# Antibody variants against a Weissella DUF1934 protein

The target is a DUF1934 domain-containing protein from Weissella.

Target sequence: MQPIRKTWSTTISLSTQIKQDDQTEAFDFKELGTLTLTPNAVYLRYTEHQYEVATPVTFKISQIDDILLHRHNDFTDVQLHFSPDQEFQSHYITSQGNIPITVRTNQLTNEITNDHPYGKLAVAYTLLNNHEPIGNYQLTLTIPQ

Starting antibody Fv, numbered sequentially along each chain: VH: QVQLQESGPGLVKPSETLSLTCTVSGFSIVLNNWHWVRQAPGKGLEWLGVIDWFAPNYYNTPFTSRLTISVDTSKNQFSLKLSSVTAADTAVYYCARLFLGALDHWGQGTLVTVSS VL: EIVLTQSPDFQSVTPKEKVTITCRASQSVGTNLHWYQQKPDQSPKLLIKHASELQSGIPSRFSGSGSGTDFTLTINSLEAEDAATYYCQQRYSSVLTFGQGTKLEIK

Co-folded model of the target and the binder:
């Protein structure tokens, strides 16, 4: 039996929240994204547009608590790996150099799987450099049915 | 508790390079938005430029040929160099953090006088 | 470049009065407009962010309003310590700009 691979486009909702010094800023937007189902993962691809810069973004959702986020353009490249029980080391390629980072997942709630390719993904995480916090983030992704 | 502190020479001779450092404490400089702003005596605020992590640094148009802003992540510092200074560059220089469009933390400022 | 024009440039004020300062942008900035207070010989201090959000630790007599191109900072009952220069600022575009400033002095 051949595995079924399905690709379609949908409008996703994304909310980003940044917390610093008891201040929280949140902003919501909708993007046209492309979903691809494979036997092992859900892939979501879309492009962020911010400050006149287009940045391709890929989510790979392999299991309910195994999330990979990739953002890259001509000036930056980063992979963030979210899992509730493990910190991950990565590198943030920037216009100022290659920065070693640690990704700490503080909370992860995920409805999106290859058998249920819609719903809400919420991740609260901290980025660190040399054990110092860079920032605290809350990301919420909603894929409509 | 983010704190910013400017440091550098208070007196610079005409035609030389003005060089300042902002030391950041209580927070990592990495991936955060850091600006230089100046104020000539009795005048308003003038934006100079910003460290960008996702594009080349941006400089205010009058300064693009003379201004360099750089970062030293190992020291948690960012710096300003302004070449070929004249008396018109005499000002108080501030470093500041931008958070979501607003400059929410400022250094105390340091006066730089350009004089023979 | 987005030009911010403040009005008035200067105002002599009496304590307990309501004071209004305006900022007009040369093109729409949505609500990405912020207000600062600078007392003599001090660094600027953020008062209002995003047109109307009061910064933590700022007295409630300060308020902001507006969107698009027209913005207002209001001091509802002026205190002597409010004698300062006030600036608006935007970063809707990649270039950050300030208004020219409005100086308030006590009569």
């Amino acid at each position: 039996m051949q595995p079924i691979r399905k690709t379609w486009s949908t409008t996703i909702s994304l909310s980003t929240q940044i917390k610093q010094d008891d201040q929280t800023e949140a902003f919501d937007f909708k993007e046209l994204g492309t979903l691809t189902l494979t036997p092992n993962a859900v892939y979501l691809r879309y492009t962020e547009h911010q400050y006149e810069v287009a940045t391709p973004v890929t989510f790979k959702i392999s299991q309910i608590d195994d999330i990979l986020l990739h953002r890259h353009n001509d000036f930056t490249d980063v992979q963030l790996h979210f899992s509730p029980d493990q910190e991950f080391q990565s590198h943030y390629i920037t216009s100022q150099g290659n920065i070693p980072i640690t990704v700490r997942t503080n909370q992860l709630t995920n409805e999106i799987t290859n058998d249920h390719p819609y719903g809400k993904l919420a991740v609260a995480y901290t980025l660190l450099n040399n054990h110092e916090p860079i920032g605290n983030y809350q990301l919420t992704l909603t894929i409509p049915q | 508790q983010v704190q910013l502190q400017e440091s550098g020479p208070g007196l610079v001779k005409p035609s030389e390079t003005l060089s300042l450092t902002c030391t950041v404490s209580g927070f990592s400089i990495v991936l955060n938005n850091w600006h230089w702003v100046r104020q000539a005596p009795g005048k308003g605020l003038e934006w100079l430029g910003v460290i960008d992590w996702f594009a080349p640094n941006y400089y205010n148009t009058p300064f693009t040929s003379r201004l360099t802003i750089s970062v030293d992540t190992s020291k948690n510092q960012f710096s300003l160099k302004l070449s070929s200074v004249t008396a018109a560059d005499t000002a108080v220089y501030y470093c500041a953090r931008l958070f979501l469009g607003a400059l929410d933390h400022w250094g105390q400022g340091t006066l730089v006088t350009v004089s023979s | 470049e987005i030009v911010l024009t403040q009005s008035p440039d200067f105002q002599s004020v009496t304590p307990k009065e309501k004071v209004t300062i305006t900022c007009r942008a040369s093109q729409s900035v949505g609500t990405n407009l912020h207000w600062y207070q600078q007392k003599p010989d001090q660094s600027p201090k953020l008062l209002i962010k995003h047109a109307s959000e009061l910064q933590s630790g700022i007295p409630s007599r300060f308020s902001g309003s507006g969107s698009g191109t027209d913005f207002t900072l209001t001091i509802n009952s002026l205190e002597a310590e409010d004698a300062a220069t006030y600036y608006c600022q935007q970063r809707y575009s990649s270039v950050l700009t300030f208004g020219q400033g409005t100086k308030l002095e006590i009569k």

All structures and binding outcomes here are computational predictions, not measurements.

## The heavy loops and light CDR3

In silico, heavy L31G + L98G should lower affinity relative to the starting design, which remains the incumbent. Heavy Leu31 rests against target Tyr92 and Ile134, while heavy Leu98 has no stable target contact. The variant cannot be placed reliably on the target. Glycine removes hydrophobic bulk and loosens the backbone, so either substitution could be responsible.

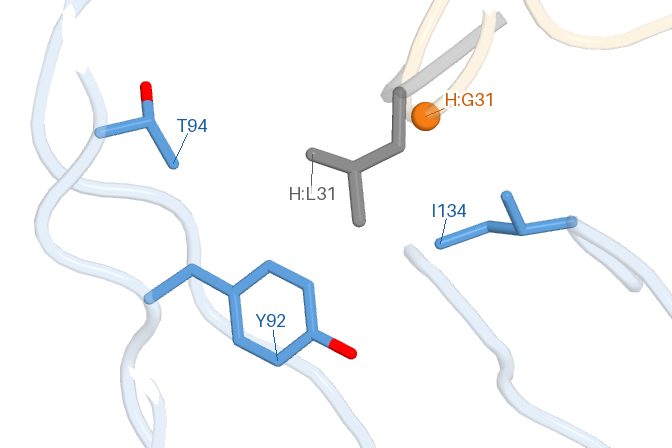
Heavy L31G near target Tyr92, Thr94 and Ile134, with the old side chain gray, the new residue orange and the target blue. Throughout, dashed lines are the polar contacts of just the one model drawn; a bond that most other predictions lack is treated as absent in the text.

Heavy L100F + A102Y with light S93G, compared with the incumbent, produces far tighter predicted binding. Heavy Leu100 meets only target Glu25, whereas phenylalanine also reaches target Ile18 and Phe27. Heavy Tyr102 lies against Glu25 and hydrogen-bonds to it, where alanine had no steady contact. Light position 93 stays out of contact.

Target Glu25 also gains a hydrogen bond from light His50, loses its salt bridge to light Lys49 and escapes the like charge of light Glu53. Broader aromatic coverage of these strands plausibly helps, though no substitution is isolated. All three are carried forward.

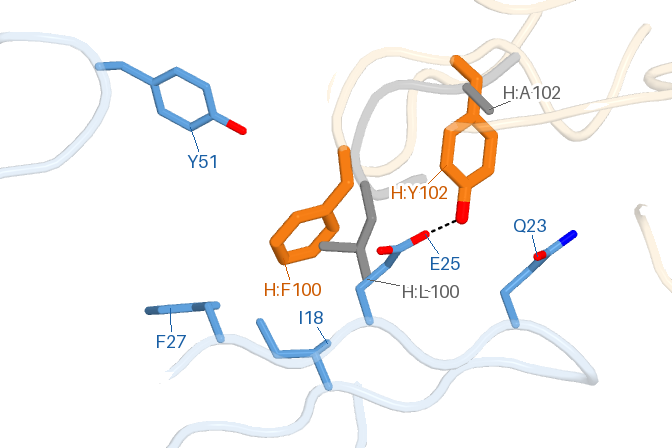
Heavy L100F + A102Y with target Ile18, Gln23, Glu25 and Phe27.

For the variant with heavy W53Q + F99Y and light S56M, we'd expect binding far weaker than the incumbent's. Heavy Trp53 normally covers target Thr94, Gln96 and Ile99, and heavy Phe99 covers target Ile18, Gln20, Gln23 and Glu25. Light Ser56 has no lasting contact. No trustworthy complex emerges, so disturbed aromatic packing is only a possible cause.

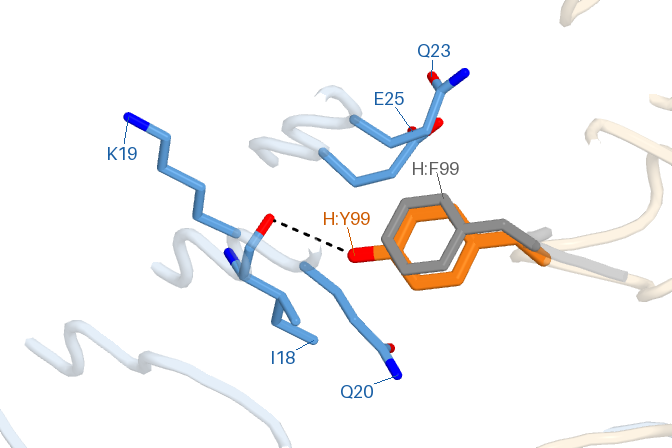
Heavy F99Y with target Ile18, Gln20, Gln23 and Glu25.

Heavy V30N + F100M with light R91Y is predicted to make the antibody a far weaker binder. In the incumbent, heavy Val30 nestles against target Ile99, Asn129 and Ile134, and light Arg91 only grazes target Tyr51. The variant's binding geometry is uncertain. A polar amide may suit those isoleucines poorly, and methionine gives up the ring spanning target Ile18, Glu25 and Phe27.

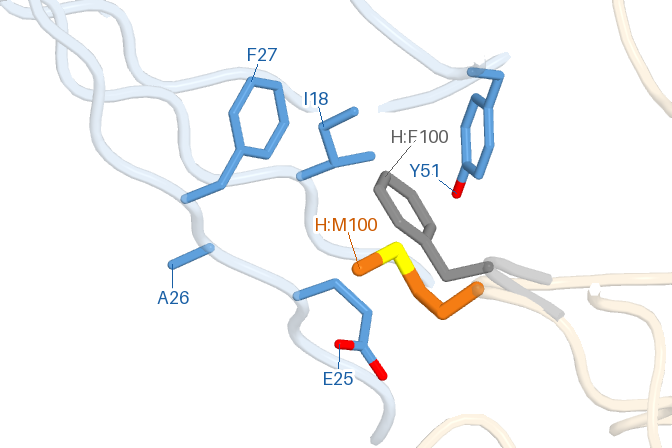
Heavy F100M, overlaid on the incumbent's pose, with target Ile18, Glu25 and Phe27.

## Heavy CDR1 beside target Gln20 and Ile134

With heavy F27W, the modelled complex stays about as stable as before. Tryptophan keeps phenylalanine's contacts with target Gln20 and Ile134, adds Asp21 and Pro133, and hydrogen-bonds to the Ile134 backbone. Heavy Asn32 also bonds to that backbone, and heavy Arg97 gains a salt bridge to Asp21. The added contacts bring no evident benefit, and the incumbent keeps phenylalanine.

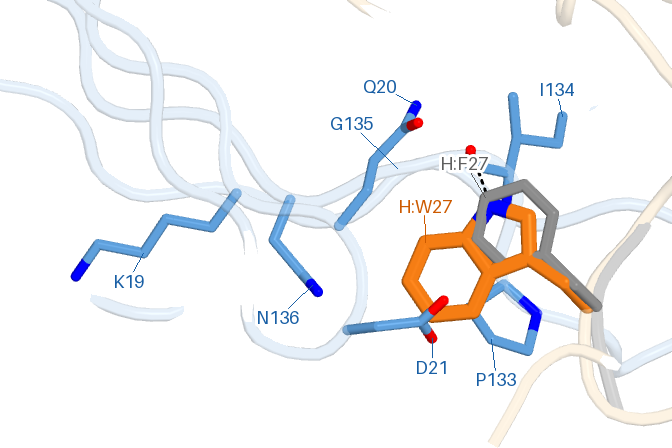
Heavy F27W with target Gln20, Asp21, Pro133 and Ile134.

In silico, heavy S28H + P56M should sharply lower affinity. Heavy Ser28 sits against target Glu132 and Ile134, its backbone bonded to that of Pro133, while heavy Pro56 leans on target Phe75. The variant has no dependable pose. Histidine may crowd the backbone pairing, or losing proline may relax heavy CDR2.

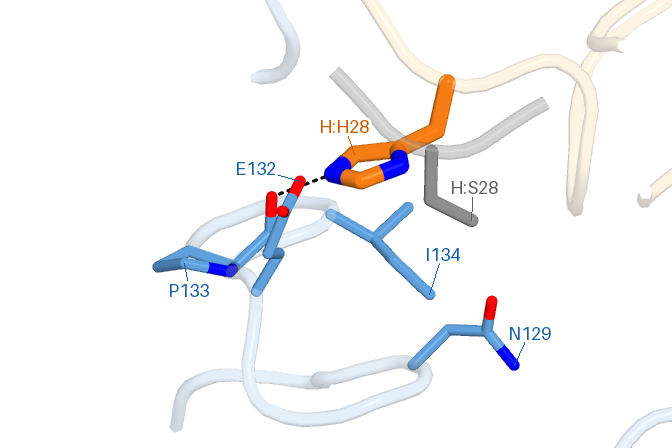
Heavy S28H with target Glu132, Pro133 and Ile134.

Heavy F27Q + N32D with light Y92R produces computed binding roughly equivalent to the incumbent's, and is not kept. Heavy Gln27 only brushes target Gln20 and Glu132, giving up the ring's packing, but heavy Asp32 turns a marginal contact with Gln20 into a hydrogen bond. Light Arg92 loses tyrosine's faint touch on target Glu52. Elsewhere, heavy Arg97 pairs with target Asp21 while heavy Asp52 loses a bond to target Ser95, so gains and losses may cancel.

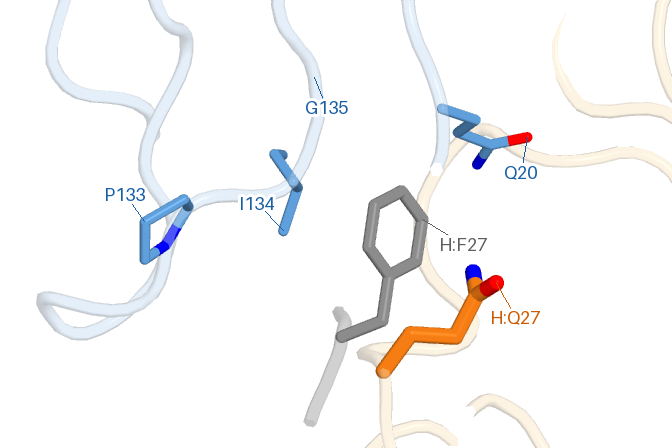
Heavy F27Q with target Gln20, Pro133 and Ile134.

## Around target Gln20, Gln23 and Glu25

For heavy F100M with light S56A, we'd expect weaker binding than the incumbent's. Methionine still meets target Glu25 and Phe27 but misses Ile18, while light Ala56 makes a new, glancing contact with target Asp22. A flat ring may suit this strand surface better than a flexible chain, although the light substitution could contribute.

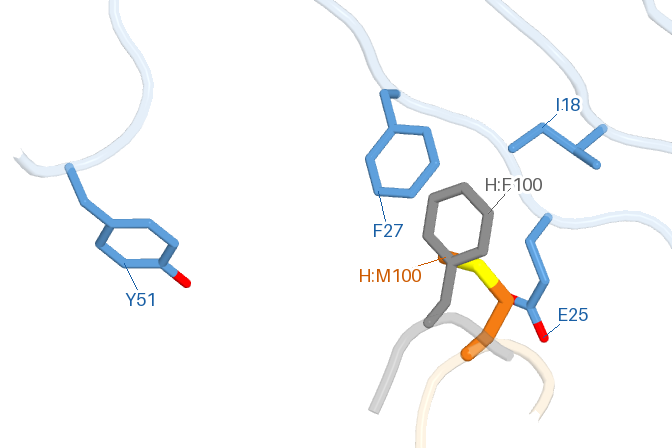
Heavy F100M with target Ile18, Glu25, Phe27 and Tyr51.

Heavy N32Q + Y58K is predicted to render the antibody a stronger binder. Heavy Gln32 skims target Gln20 and Ile134 just as asparagine does, and heavy position 58 has no steady contact with either side chain. The contacts do not explain the gain. Both substitutions join the incumbent.

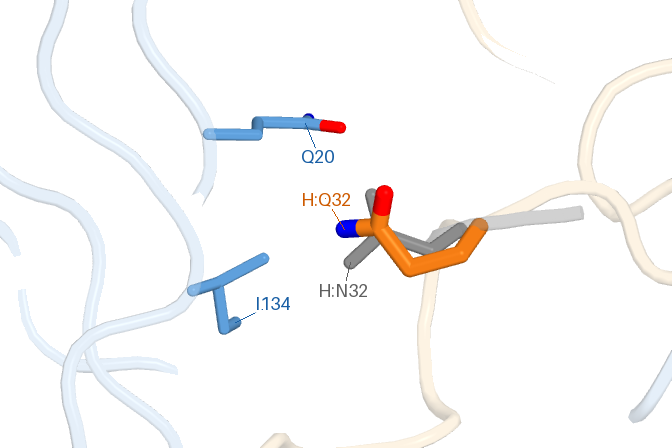
Heavy N32Q with target Gln20 and Ile134.

With light Q55N, the complex is expected to hold about as well as before. The shorter amide preserves the hydrogen bond to target Gln23, suggesting that either length serves. The incumbent retains light Gln55.

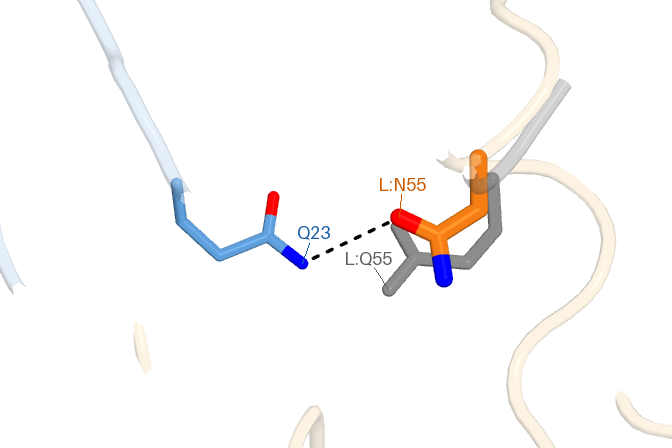
Light Q55N with target Gln23.

## Heavy CDR2 and the target's Ser95 loop

In silico, heavy W53H + H105N should greatly lower affinity. Heavy His53 preserves tryptophan's backbone hydrogen bonding with target Ser95 and its packing against Thr94 and Gln96, but loses Ile99. Heavy Asn105 scarcely reaches target Asp21, to which histidine was hydrogen-bonded. New salt bridges, from heavy Arg97 to target Asp21 and light Lys49 to target Glu25, apparently cannot compensate.

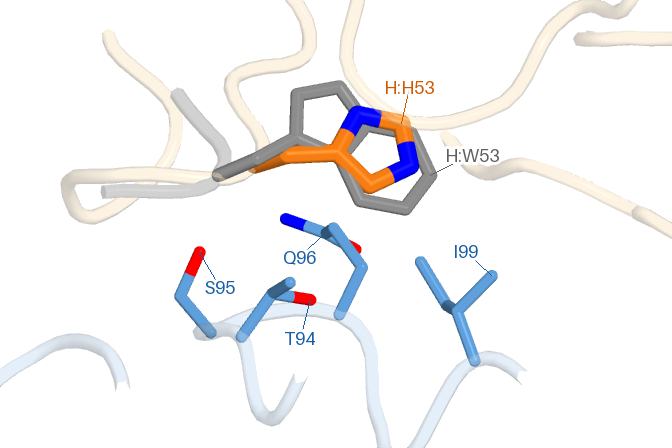
Heavy W53H with target Thr94, Ser95, Gln96 and Ile99.

Heavy W53N produces looser predicted binding than the incumbent. Asparagine still touches target Thr94 and Ile99 but loses Gln96 and the bonding to Ser95. Heavy Asp52 also releases Ser95, and heavy Val71 leaves Gln96. The large indole ring may therefore help seat its neighbours against this target loop.

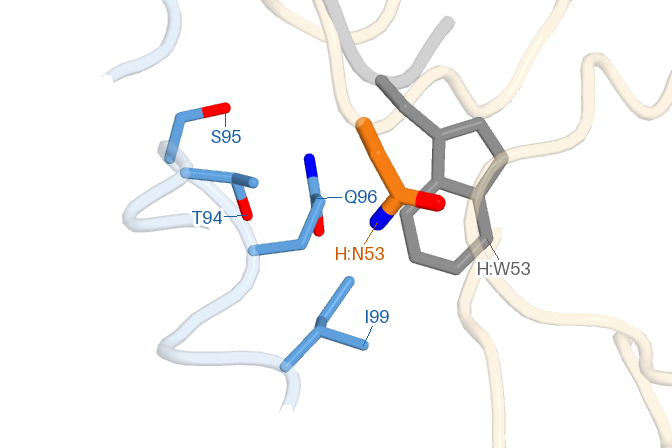
Heavy W53N with target Thr94, Ser95, Gln96 and Ile99.

For the heavy W53L + D104T variant, we'd expect binding far weaker than the incumbent's. Leucine contacts target Gln96 and Ile99, but its backbone hydrogen bonding shifts to Thr94, and heavy Asp52 and Ala55 lose their bonds to target Ser95. Heavy Thr104 rests against target Gln23 as aspartate does. Hydrophobicity alone seems insufficient at heavy position 53, though D104T may share the cost.

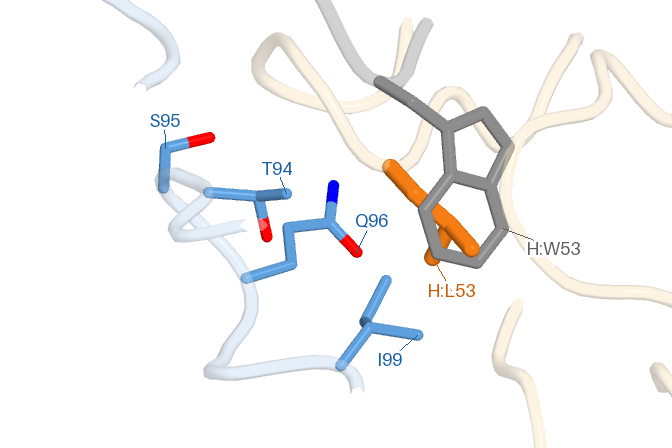
Heavy W53L with target Thr94, Ser95, Gln96 and Ile99.

## Heavy CDR3 and its neighbouring loops

Heavy G101A renders the antibody a stronger binder by prediction. Neither residue contacts the target steadily, so the methyl group may act by restricting the loop's shape. Heavy Arg97 gains a salt bridge to target Asp21, and heavy Asp104 hydrogen-bonds to target Gln23, despite approaching Asp21's like charge. Heavy Phe100 leaves target Ile18, and heavy Tyr102 loses a bond to Gln23. Alanine is carried forward.

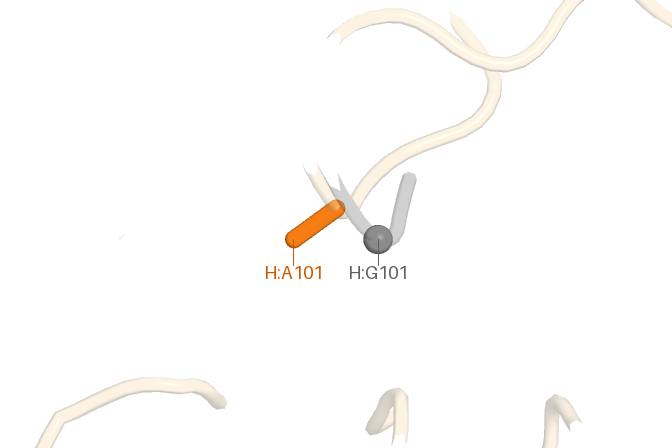
Heavy G101A, with no target residue near enough to draw.

Owing to heavy F99N with light K49T, the modelled complex weakens. The ring's broad coverage of target Ile18, Gln20, Gln23 and Glu25 shrinks to a hydrogen bond with Gln20. Light Thr49 loses lysine's bond to Gln23, heavy Asp104 loses its own, and heavy Tyr102 disengages from Glu25. A small amide probably cannot replace the aromatic surface, but the substitutions' effects are not separated.

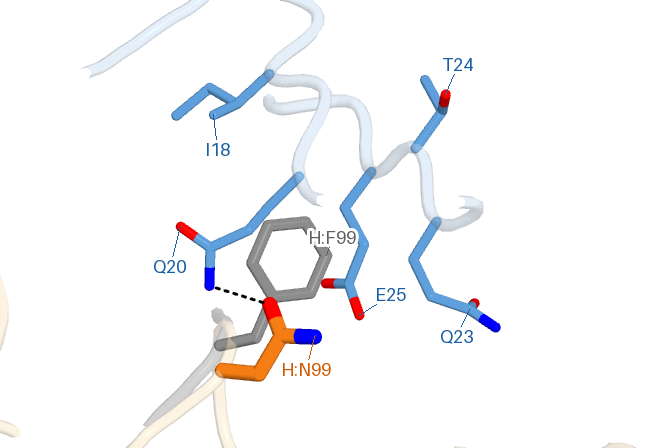
Heavy F99N with target Ile18, Gln20, Gln23 and Glu25.

In silico, heavy W53H alone should lower affinity. Histidine again keeps target Thr94, Ser95 and Gln96 but misses Ile99, which heavy Leu31 now touches. Since the backbone bonding survives, tryptophan's larger nonpolar surface appears to matter in its own right. The steeper drop with W53H + H105N hints at a role for heavy His105, although the incumbent then lacked G101A.

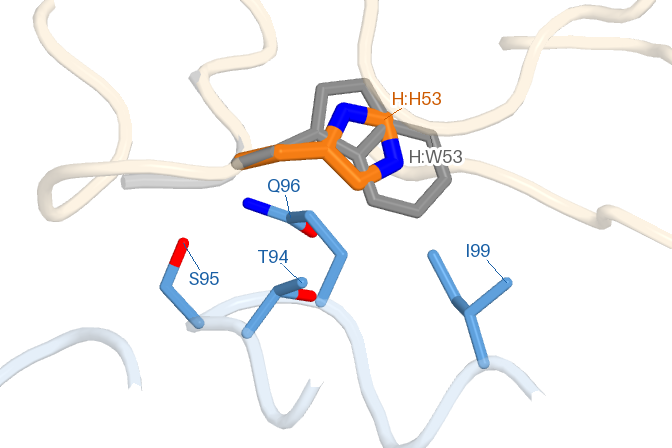
Heavy W53H beside target Thr94, Ser95, Gln96 and Ile99.

Heavy L31D, compared with the incumbent, produces far looser predicted binding. Aspartate stays against target Tyr92 and even hydrogen-bonds to it, but loses leucine's contact with target Ile134. Stripping water from a carboxylate in this hydrophobic patch probably costs more than the bond returns. The earlier variant containing L31G is also consistent with a need for nonpolar bulk here.

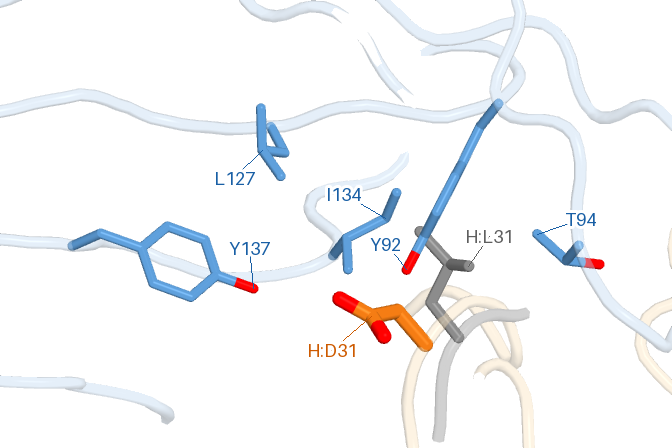
Heavy L31D with target Tyr92, Leu127, Ile134 and Tyr137.

## The whole interface

The best design carries heavy N32Q + Y58K + L100F + G101A + A102Y and light S93G. It has a confidently modelled interface and is predicted to bind far more tightly than the start.

Its sequence: VH: QVQLQESGPGLVKPSETLSLTCTVSGFSIVLQNWHWVRQAPGKGLEWLGVIDWFAPNKYNTPFTSRLTISVDTSKNQFSLKLSSVTAADTAVYYCARLFFAYLDHWGQGTLVTVSS VL: EIVLTQSPDFQSVTPKEKVTITCRASQSVGTNLHWYQQKPDQSPKLLIKHASELQSGIPSRFSGSGSGTDFTLTINSLEAEDAATYYCQQRYGSVLTFGQGTKLEIK

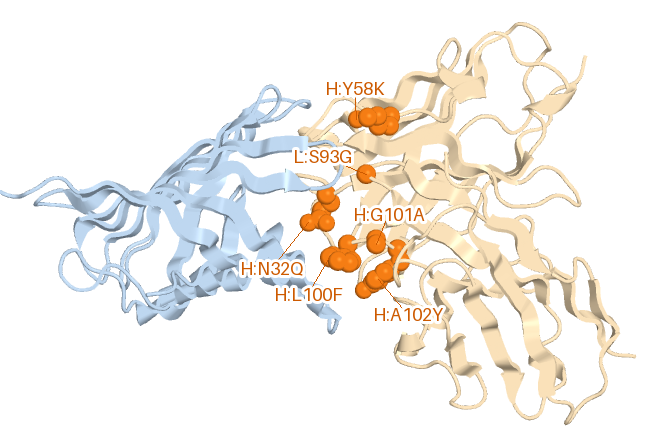
The final complex, with the target pale blue, the binder pale orange and side chains that differ from the start as orange spheres.

The predictions favor tryptophan at heavy position 53, covering target Thr94, Gln96 and Ile99 while its backbone bonds to Ser95. Histidine and asparagine each fall short, as does leucine paired with heavy D104T. They also favor nonpolar side chains beside target Ile134: leucine at heavy 31 and, less certainly, valine at heavy 30.

Along the target strands from Ile18 to Phe27, combined substitutions point to phenylalanine at heavy 99 and 100 and a hydrogen-bonding tyrosine at heavy 102. Alanine is preferred to glycine at heavy 101. Polar partners for target Gln20, Asp21, Gln23 and Glu25 surround these rings, including heavy Gln32, which bonds to Gln20 in the final model. Heavy 27 and light 55 tolerate the alternatives tried.

The predictions argue against a negative charge at heavy 31, against shrinking the central aromatic side chains, and against heavy S28H + P56M together. They also caution against trading hydrophobic packing for an added hydrogen bond.